Redesigning a minibinder against a Helicobacter pentapeptide repeat protein

The target was a pentapeptide repeat-containing protein from Helicobacter, or possibly one domain of it. The site combined a helical stretch near its C-terminus with neighbouring strands and loops. The binder was a 75-residue miniprotein that met this surface with two helices.

Target sequence: MQTNYAFMDLSNTDFSHQFLHSCNFAGSNLQGCNFSHCTLSYSNFRSANLGGANLTSCNLLGTDLSKANLEGVNFALCIGNGVDVFSMQLQEVPFVWTKQKLFIGTTSIEIAKFVKNPSQILENLTHSLGGYLHILTQAINLTIGE

Starting binder: DEDKKEKRREAFENYSLAFEIFVQGLESFSKKYFEKLKSGKISEKEFDEEFEKVFKEIKEEFKKTKKKYKKAKKN

Structure prediction before any mutation:
């Protein structure tokens, strides 16, 4: 199994459903890659271009995303690395967030829109999380705030 | 140089672990109090007040570790 993918052009490659623990993708072009359902724990994406990549349902524990381009990345249902990508589950609803987006299950909203009107997310949920809205808001503010 | 790399990695891992512990505290709180809220045993105001007590306790360790990570990342 190859573990070094550094400084390669791998755009639009399908890596889905793979165990890519401690792999090196540093500096690579990974635009549009499909990493869905991967274990990426302790992998290195430093300075990689992940623009538009699909990282749904990934395990990102220990993953280095420093200086990576994360524009348009889908992080839904991830286990976050707790540094750049944050995750938690309130009851049966998974939440994942970054400085730019909040993923609720498989849908998303811009963080700025959520912060401006947090209660709007209640319209799209199958059950009331009104009591949890305060928890989510505080966790987001603490993690992405100063 | 190698010592600095090891310090940054340790700070990253400590910060990531601190987030996991912080989230476990939030998840535990919600599991304990959500049914009480839904059944009407406590009001939304009481739920929020209990949350603020728990949040105050668990956020300080996370904030300290975040600060250490930011400092180590600069070096």
């Amino acid at each position: 199994m190859q573990t070094n993918y550094a400084f390669m052009d791998l755009s639009n490659t399908d890596f889905s459903h793979q165990f890519l623990h401690s792999c090196n993708f540093a500096g690579s072009n990974l635009q549009g890659c499909n990493f869905s359902h991967c274990t990426l724990s302790y992998s290195n994406f430093r300075s990689a271009n992940l623009g538009g990549a699909n990282l749904t349902s990934c395990n990102l524990l220990g993953t280095d995303l420093s200086k990576a381009n994360l524009e348009g990345v889908n992080f839904a249902l991830c286990i976050g690395n707790g540094v750049d990508v944050f995750s938690m589950q309130l009851q049966e609803v998974p939440f994942v967030w970054t400085k730019q987006k909040l993923f609720i299950g498989t849908t998303s909203i811009e963080i700025a829109k959520f912060v401006k009107n947090p209660s709007q997310i209640l319209e799209n949920l199958t059950h009331s999380l009104g009591g949890y809205l305060h928890i989510l808001t505080q966790a987001i503010n603490l993690t992405i705030g100063e | 140089d190698e010592d600095k790399k090891e310090k940054r990695r340790e700070a990253f891992e400590n910060y990531s672990l601190a987030f996991e512990i912080f989230v476990q505290g939030l998840e535990s709180f919600s599991k304990k109090y959500f049914e009480k809220l839904k059944s009407g045993k406590i009001s939304e105001k009481e739920f929020d007040e209990e949350f603020e007590k728990v949040f105050k306790e668990i956020k300080e360790e996370f904030k300290k570790t975040k600060k250490k990570y930011k400092k180590a990342k600069k070096n």

All structures and binding changes here came from a computational model judging predicted interfaces, and none was measured. Each mutant was built on, and compared with, the best design so far, called the working design. Mutations always refer to the binder.

The first mutant was Phe34→Ile, in helix 1, where the ring lay against the target's Gln91 and Tyr132. Predicted binding came out weaker than for the starting design. Isoleucine reached target Gly131 and Tyr132 but left Gln91, perhaps because a short, branched side chain could not span the same patch.

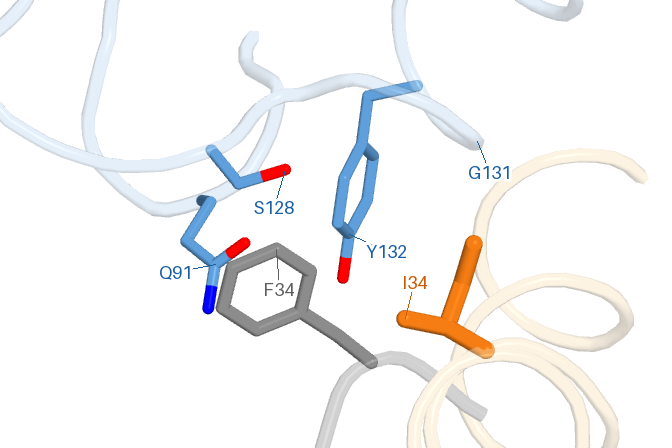
Phe34→Ile near target Gln91, Gly131 and Tyr132, with the old side chain gray, the new one orange and target residues blue. Here and below, any dashes link polar atoms that lie close in one sampled model; the description keeps to bonds found in a majority of the models.

Next came Phe19→Tyr, Glu27→Arg and Glu35→Ser, all in helix 1. Phe19 sat among the target's Gly82, Phe86, Ser87, Trp97 and Thr143, while Glu27 hydrogen-bonded to the backbone of target Gln89 and Glu35 grazed Gln91. There was reason to expect much weaker binding. Tyrosine bonded to the Ser87 backbone but lost Trp97 and Thr143, and arginine gave up the Gln89 bond. Either change could have been costly.

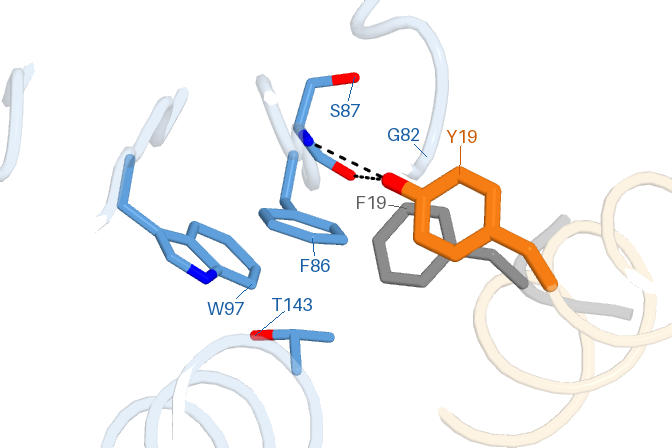
Phe19→Tyr among target Gly82, Phe86, Ser87, Trp97 and Thr143.

Phe34→Leu returned to the ring beside target Gln91 and Tyr132. This binder was predicted to grip the target worse. Leucine kept both neighbours and added Gly131, but the binder's Phe29 and Ser30 lost their contacts. Taken with the isoleucine result, this suggested that a broad aromatic face seated this end of the helix better than an aliphatic group.

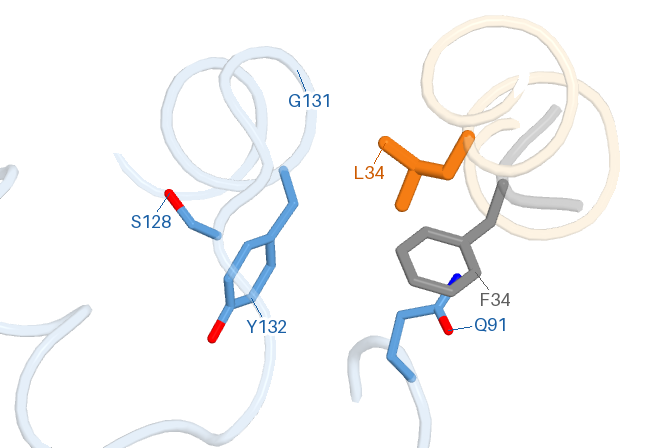
Phe34→Leu near target Gln91, Gly131 and Tyr132.

Phe19→Val, Phe62→Leu and Lys63→Met altered both helices. Phe19 occupied the pocket by target Phe86 and Trp97, Phe62 touched target Leu142 and Thr143, and Lys63 leaned on Leu142. The model expected binding to hold. Valine kept only Gly82 and Phe86, and the other replacements just brushed Leu142. The contacts did not explain this tolerance, but a large ring was apparently optional at 19 and 62.

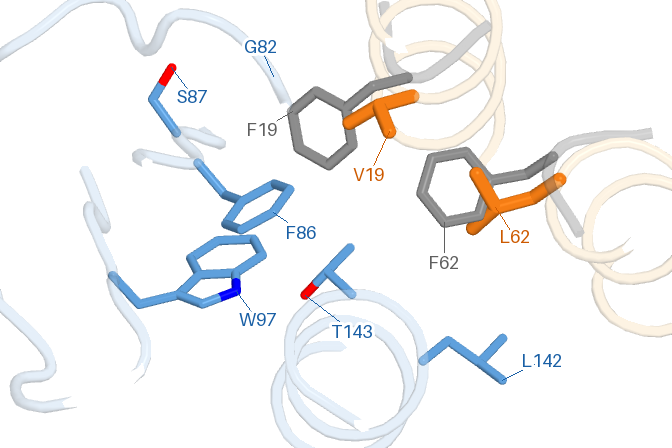
Phe19→Val and Phe62→Leu with target Phe86, Trp97, Leu142 and Thr143.

Phe55→Glu replaced a helix 2 ring resting on the target's Gln138 and Leu142. With it applied, binding was presumably much reduced. Glutamate retained only Gln138, and the binder's Glu52 lost its hydrogen bond to target His134. A carboxylate gives up water reluctantly, which probably made it a poor fit beside the nonpolar Leu142.

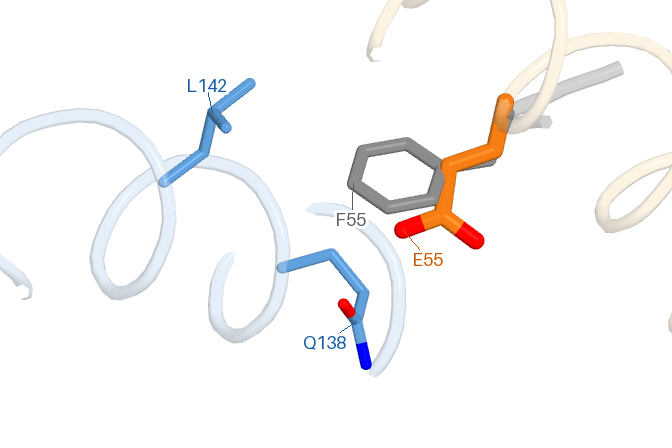
Phe55→Glu beside target Gln138 and Leu142.

Glu27→Ile and Ser30→Val changed the helix 1 residues that bonded to the target's Gln89 backbone and touched its Tyr132, respectively. Computed binding came out far weaker than for the working design. Isoleucine could not make that bond, valine pressed against target Tyr132 and Ile135, and the binder shifted, with its Phe34 leaving Gln91 and Tyr132. The lost bond, the added bulk or both may have unseated it.

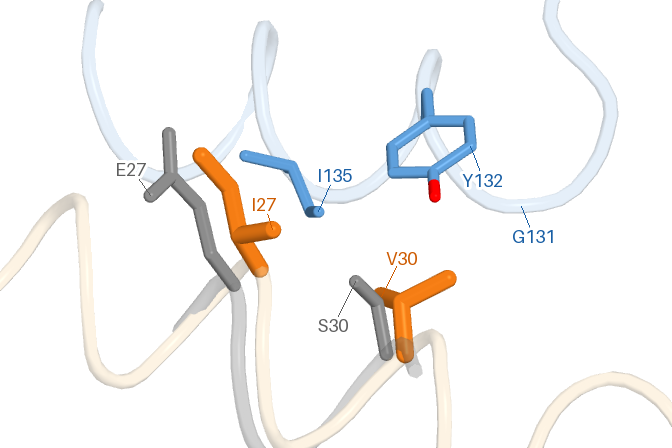
Glu27→Ile and Ser30→Val near target Gly131, Tyr132 and Ile135, with the old binder laid onto the new pose.

Phe51→Val was then paired with Phe55→Glu. Together these helix 2 rings covered the target's His134, Ile135, Gln138 and Leu142. The prediction gave reason to expect far weaker binding, and the model could not place the binder reliably. Since the glutamate had been damaging alone, valine's share remained unknown.

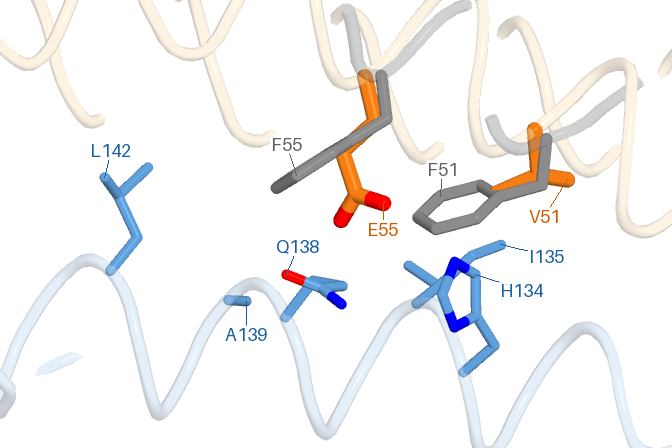
Phe51→Val and Phe55→Glu by target His134, Ile135, Gln138 and Leu142.

Phe47→His and Lys70→Arg lay toward opposite ends of helix 2. Phe47 contacted the target's Gly131, Tyr132 and Ile135, while Lys70 skimmed its Glu146. The modelled binder gripped the target better, and both mutations entered the working design. Histidine kept Gly131 and Ile135, and arginine sat near the like-charged target Lys99. Elsewhere, the binder's Lys59 gained a hydrogen bond to target Gln138 as Phe55 lost its contacts. That bond may have helped, though it had also appeared in both Phe34 mutants, and neither mutation could be credited separately.

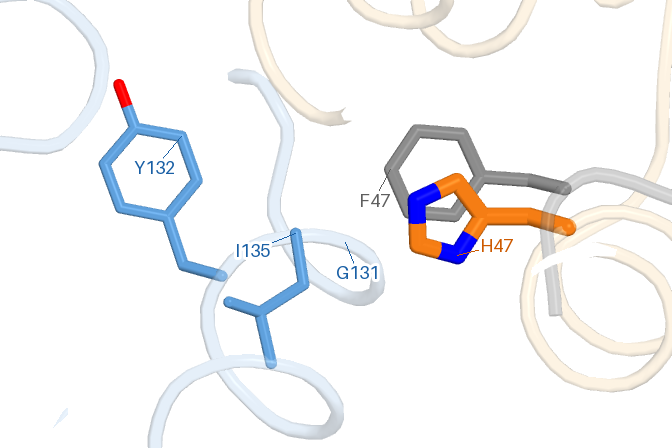
Phe47→His beside target Gly131, Tyr132 and Ile135.

Phe12→Thr in helix 1 and Tyr69→Trp in helix 2 changed two residues touching target Val83, with Phe12 also reaching Gly62. The model expected binding to stay level. Both replacements kept Val83, though threonine lost Gly62, suggesting that this edge accepted side chains of varied size.

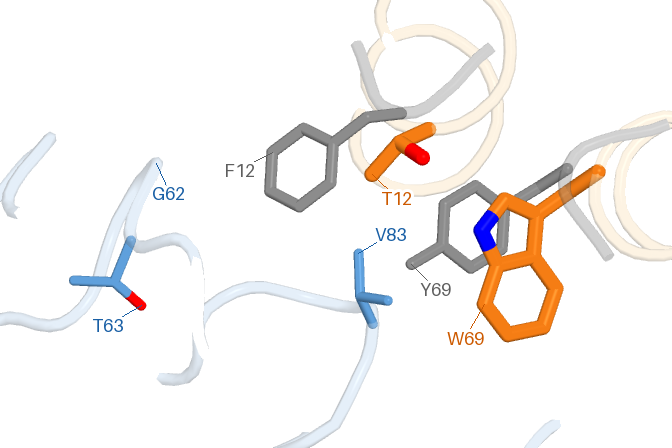
Phe12→Thr and Tyr69→Trp around target Gly62, Thr63 and Val83.

Tyr15→Met, His47→Tyr and Glu52→Lys followed. Tyr15 touched target Val83, His47 lay on target Gly131 and Ile135, and Glu52 bonded to target His134. Binding was presumably maintained. Methionine kept Val83, tyrosine made only glancing contact, and lysine lost the bond. Gains elsewhere, including the binder's Phe55 returning to target Gln138, may have compensated.

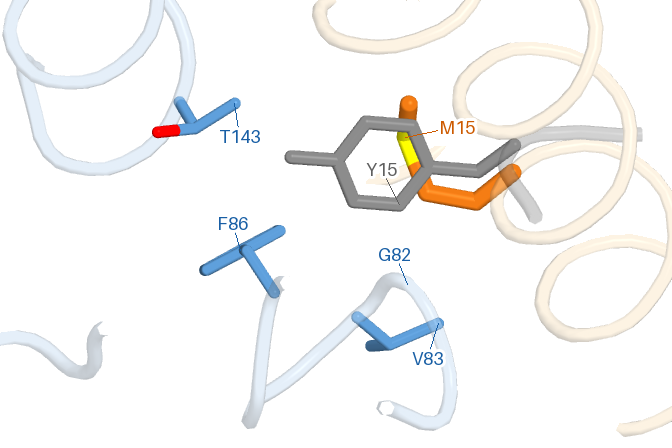
Tyr15→Met near target Gly82, Val83, Phe86 and Thr143.

Phe22→Tyr added a hydroxyl to the helix 1 ring lying against the target's Ala139 and Leu142. Predicted binding came out stronger than for the working design, and the mutation was carried forward. The contacts stayed the same, so they did not explain the gain. Tyrosine may have preserved the nonpolar fit while offering a polar tip to water.

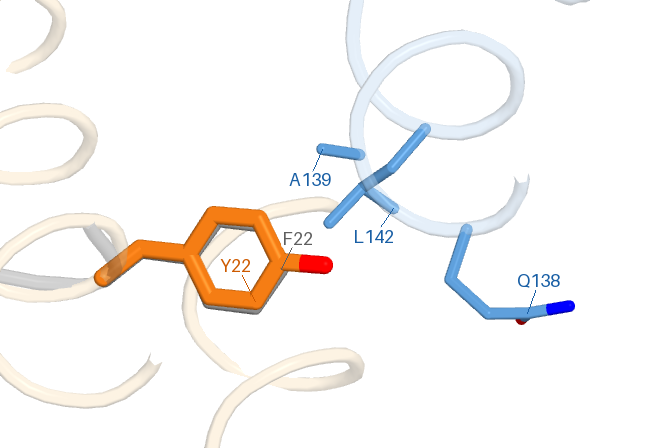
Phe22→Tyr beside target Gln138, Ala139 and Leu142.

The next mutant combined Ser30→Val, Lys31→Asp and Lys59→Ala. Ser30 now only brushed the target's Leu90, Gln91, Tyr132 and Ile135, Lys31 grazed Gln91, and Lys59 bonded to target Gln138 while leaning on Leu142. There was reason to expect much weaker binding. Aspartate bonded to Gln91, but alanine lost the Gln138 bond. Valine pressed into Leu90 and Tyr132, while the binder's Leu26 left target Met88 and His47 left Gly131 and Ile135. Crowding at 30 and the lost bond were both plausible causes.

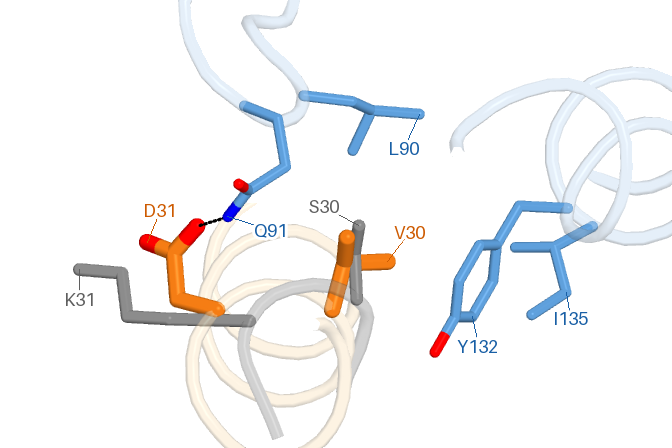
Ser30→Val and Lys31→Asp near target Leu90, Gln91, Tyr132 and Ile135.

Lys31→Asp was then tried alone, at the lysine that grazed target Gln91. This binder was predicted to grip the target about the same. Aspartate again bonded to Gln91, perhaps gaining little over bonding to water. The result pointed to the other two mutations as the source of the previous loss.

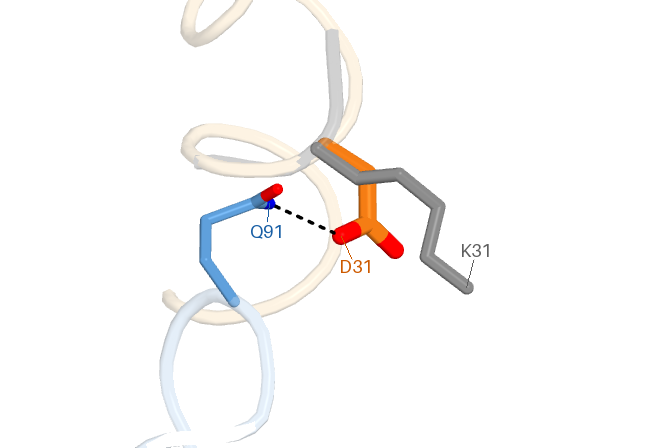
Lys31→Asp beside target Gln91.

Ser30→Val came next with Glu61→Ile. The serine lightly touched target Leu90, Gln91, Tyr132 and Ile135, while Glu61, in helix 2, had no lasting target contact. The model expected binding to fall sharply. Valine settled against Leu90, Gln91 and Tyr132, and the binder's Leu26 and His47 lost the same contacts as before. Ile61 stayed clear of the target, so valine was the likelier cause, probably acting as a wedge, although it was never tested alone.

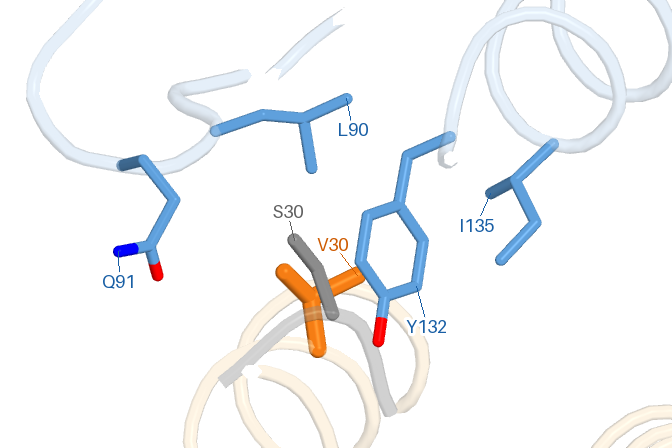
Ser30→Val among target Leu90, Gln91, Tyr132 and Ile135.

Tyr15→Met, Lys31→Asp and Tyr69→Trp were combined next. Both tyrosines touched target Val83, and the lysine skimmed target Gln91. With these applied, binding was presumably enhanced, and all three joined the working design. Methionine and tryptophan kept Val83, aspartate bonded to Gln91, and the binder's Phe12 gained target Asn81. Each mutation had appeared in a neutral mutant, so the benefit may have depended on the combination, perhaps through a better fit around Val83.

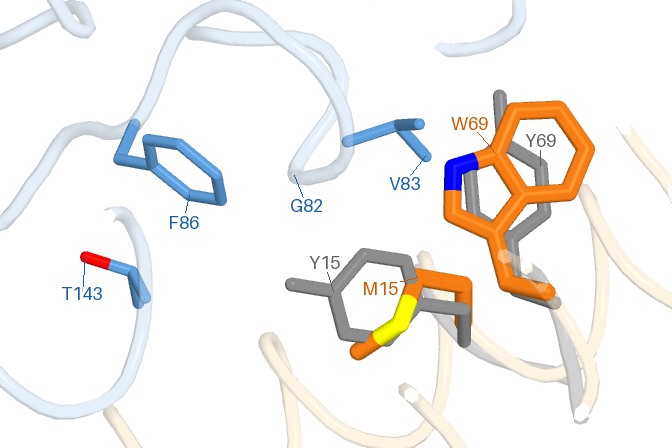
Tyr15→Met and Tyr69→Trp near target Gly82, Val83, Phe86 and Thr143.

Asp48→Gly removed a helix 2 side chain that rested against target His134. Computed binding came out far weaker than for the working design, with no dependable placement of the binder. Glycine favors flexibility, so it may have loosened the helix as well as removing the contact.

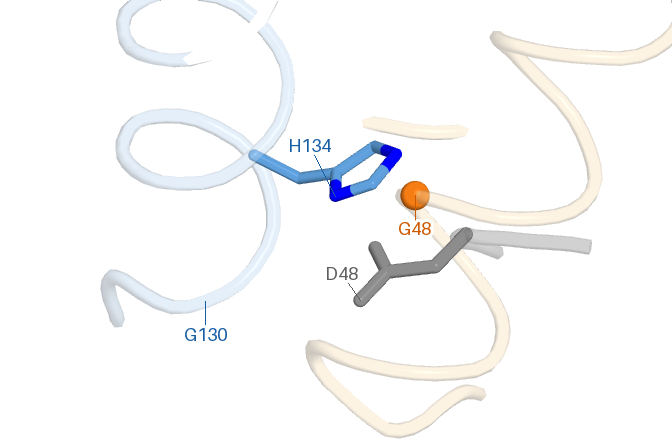
Asp48→Gly near target Gly130 and His134, with the mutant laid onto the earlier design's pose.

The best design overall carried Tyr15→Met, Phe22→Tyr, Lys31→Asp, Phe47→His, Tyr69→Trp and Lys70→Arg. Its predicted binding was far better than the starting design's, and its interface was modelled with confidence.

Final binder: DEDKKEKRREAFENMSLAFEIYVQGLESFSDKYFEKLKSGKISEKEHDEEFEKVFKEIKEEFKKTKKKWRKAKKN

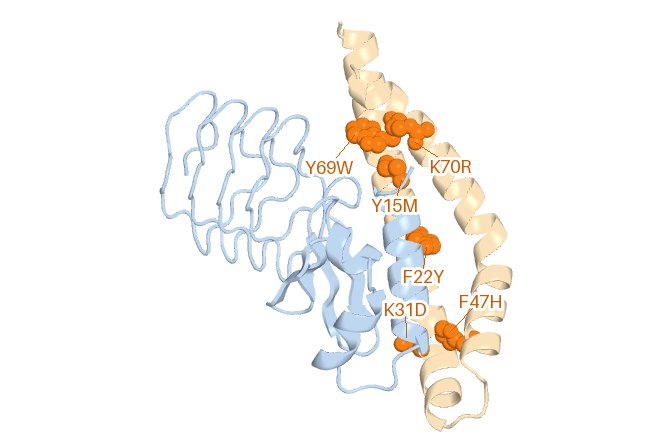
The final complex, with the target pale blue, the binder pale orange and side chains that differ from the start as orange spheres.

The predictions favored a largely nonpolar face against the target's helix from Tyr132 to Leu142. On the binder, that meant phenylalanine over leucine or isoleucine at 34 and tyrosine over phenylalanine at 22, with Leu26 and Phe51 covering target Ile135. Binder Phe19 filled the pocket by target Phe86 and Trp97, though valine was tolerated in one combination. Met15 and Trp69 suited target Val83 in the company of Asp31, and His47 was favored alongside Arg70.

The favored design also kept polar links around that face, from binder Glu27 to the target's Gln89 backbone, Ser30 and Asp31 to Gln91, Lys59 to Gln138, and Lys66 to the backbone around Leu142. Position 30 appeared to need a small side chain, and 48 was best left as aspartate against target His134. The predictions argued against glutamate at 55, glycine at 48 and valine at 30. Less certainly, since these changes were only tried in combination, they also discouraged tyrosine at 19 and replacing Glu27 or Lys59.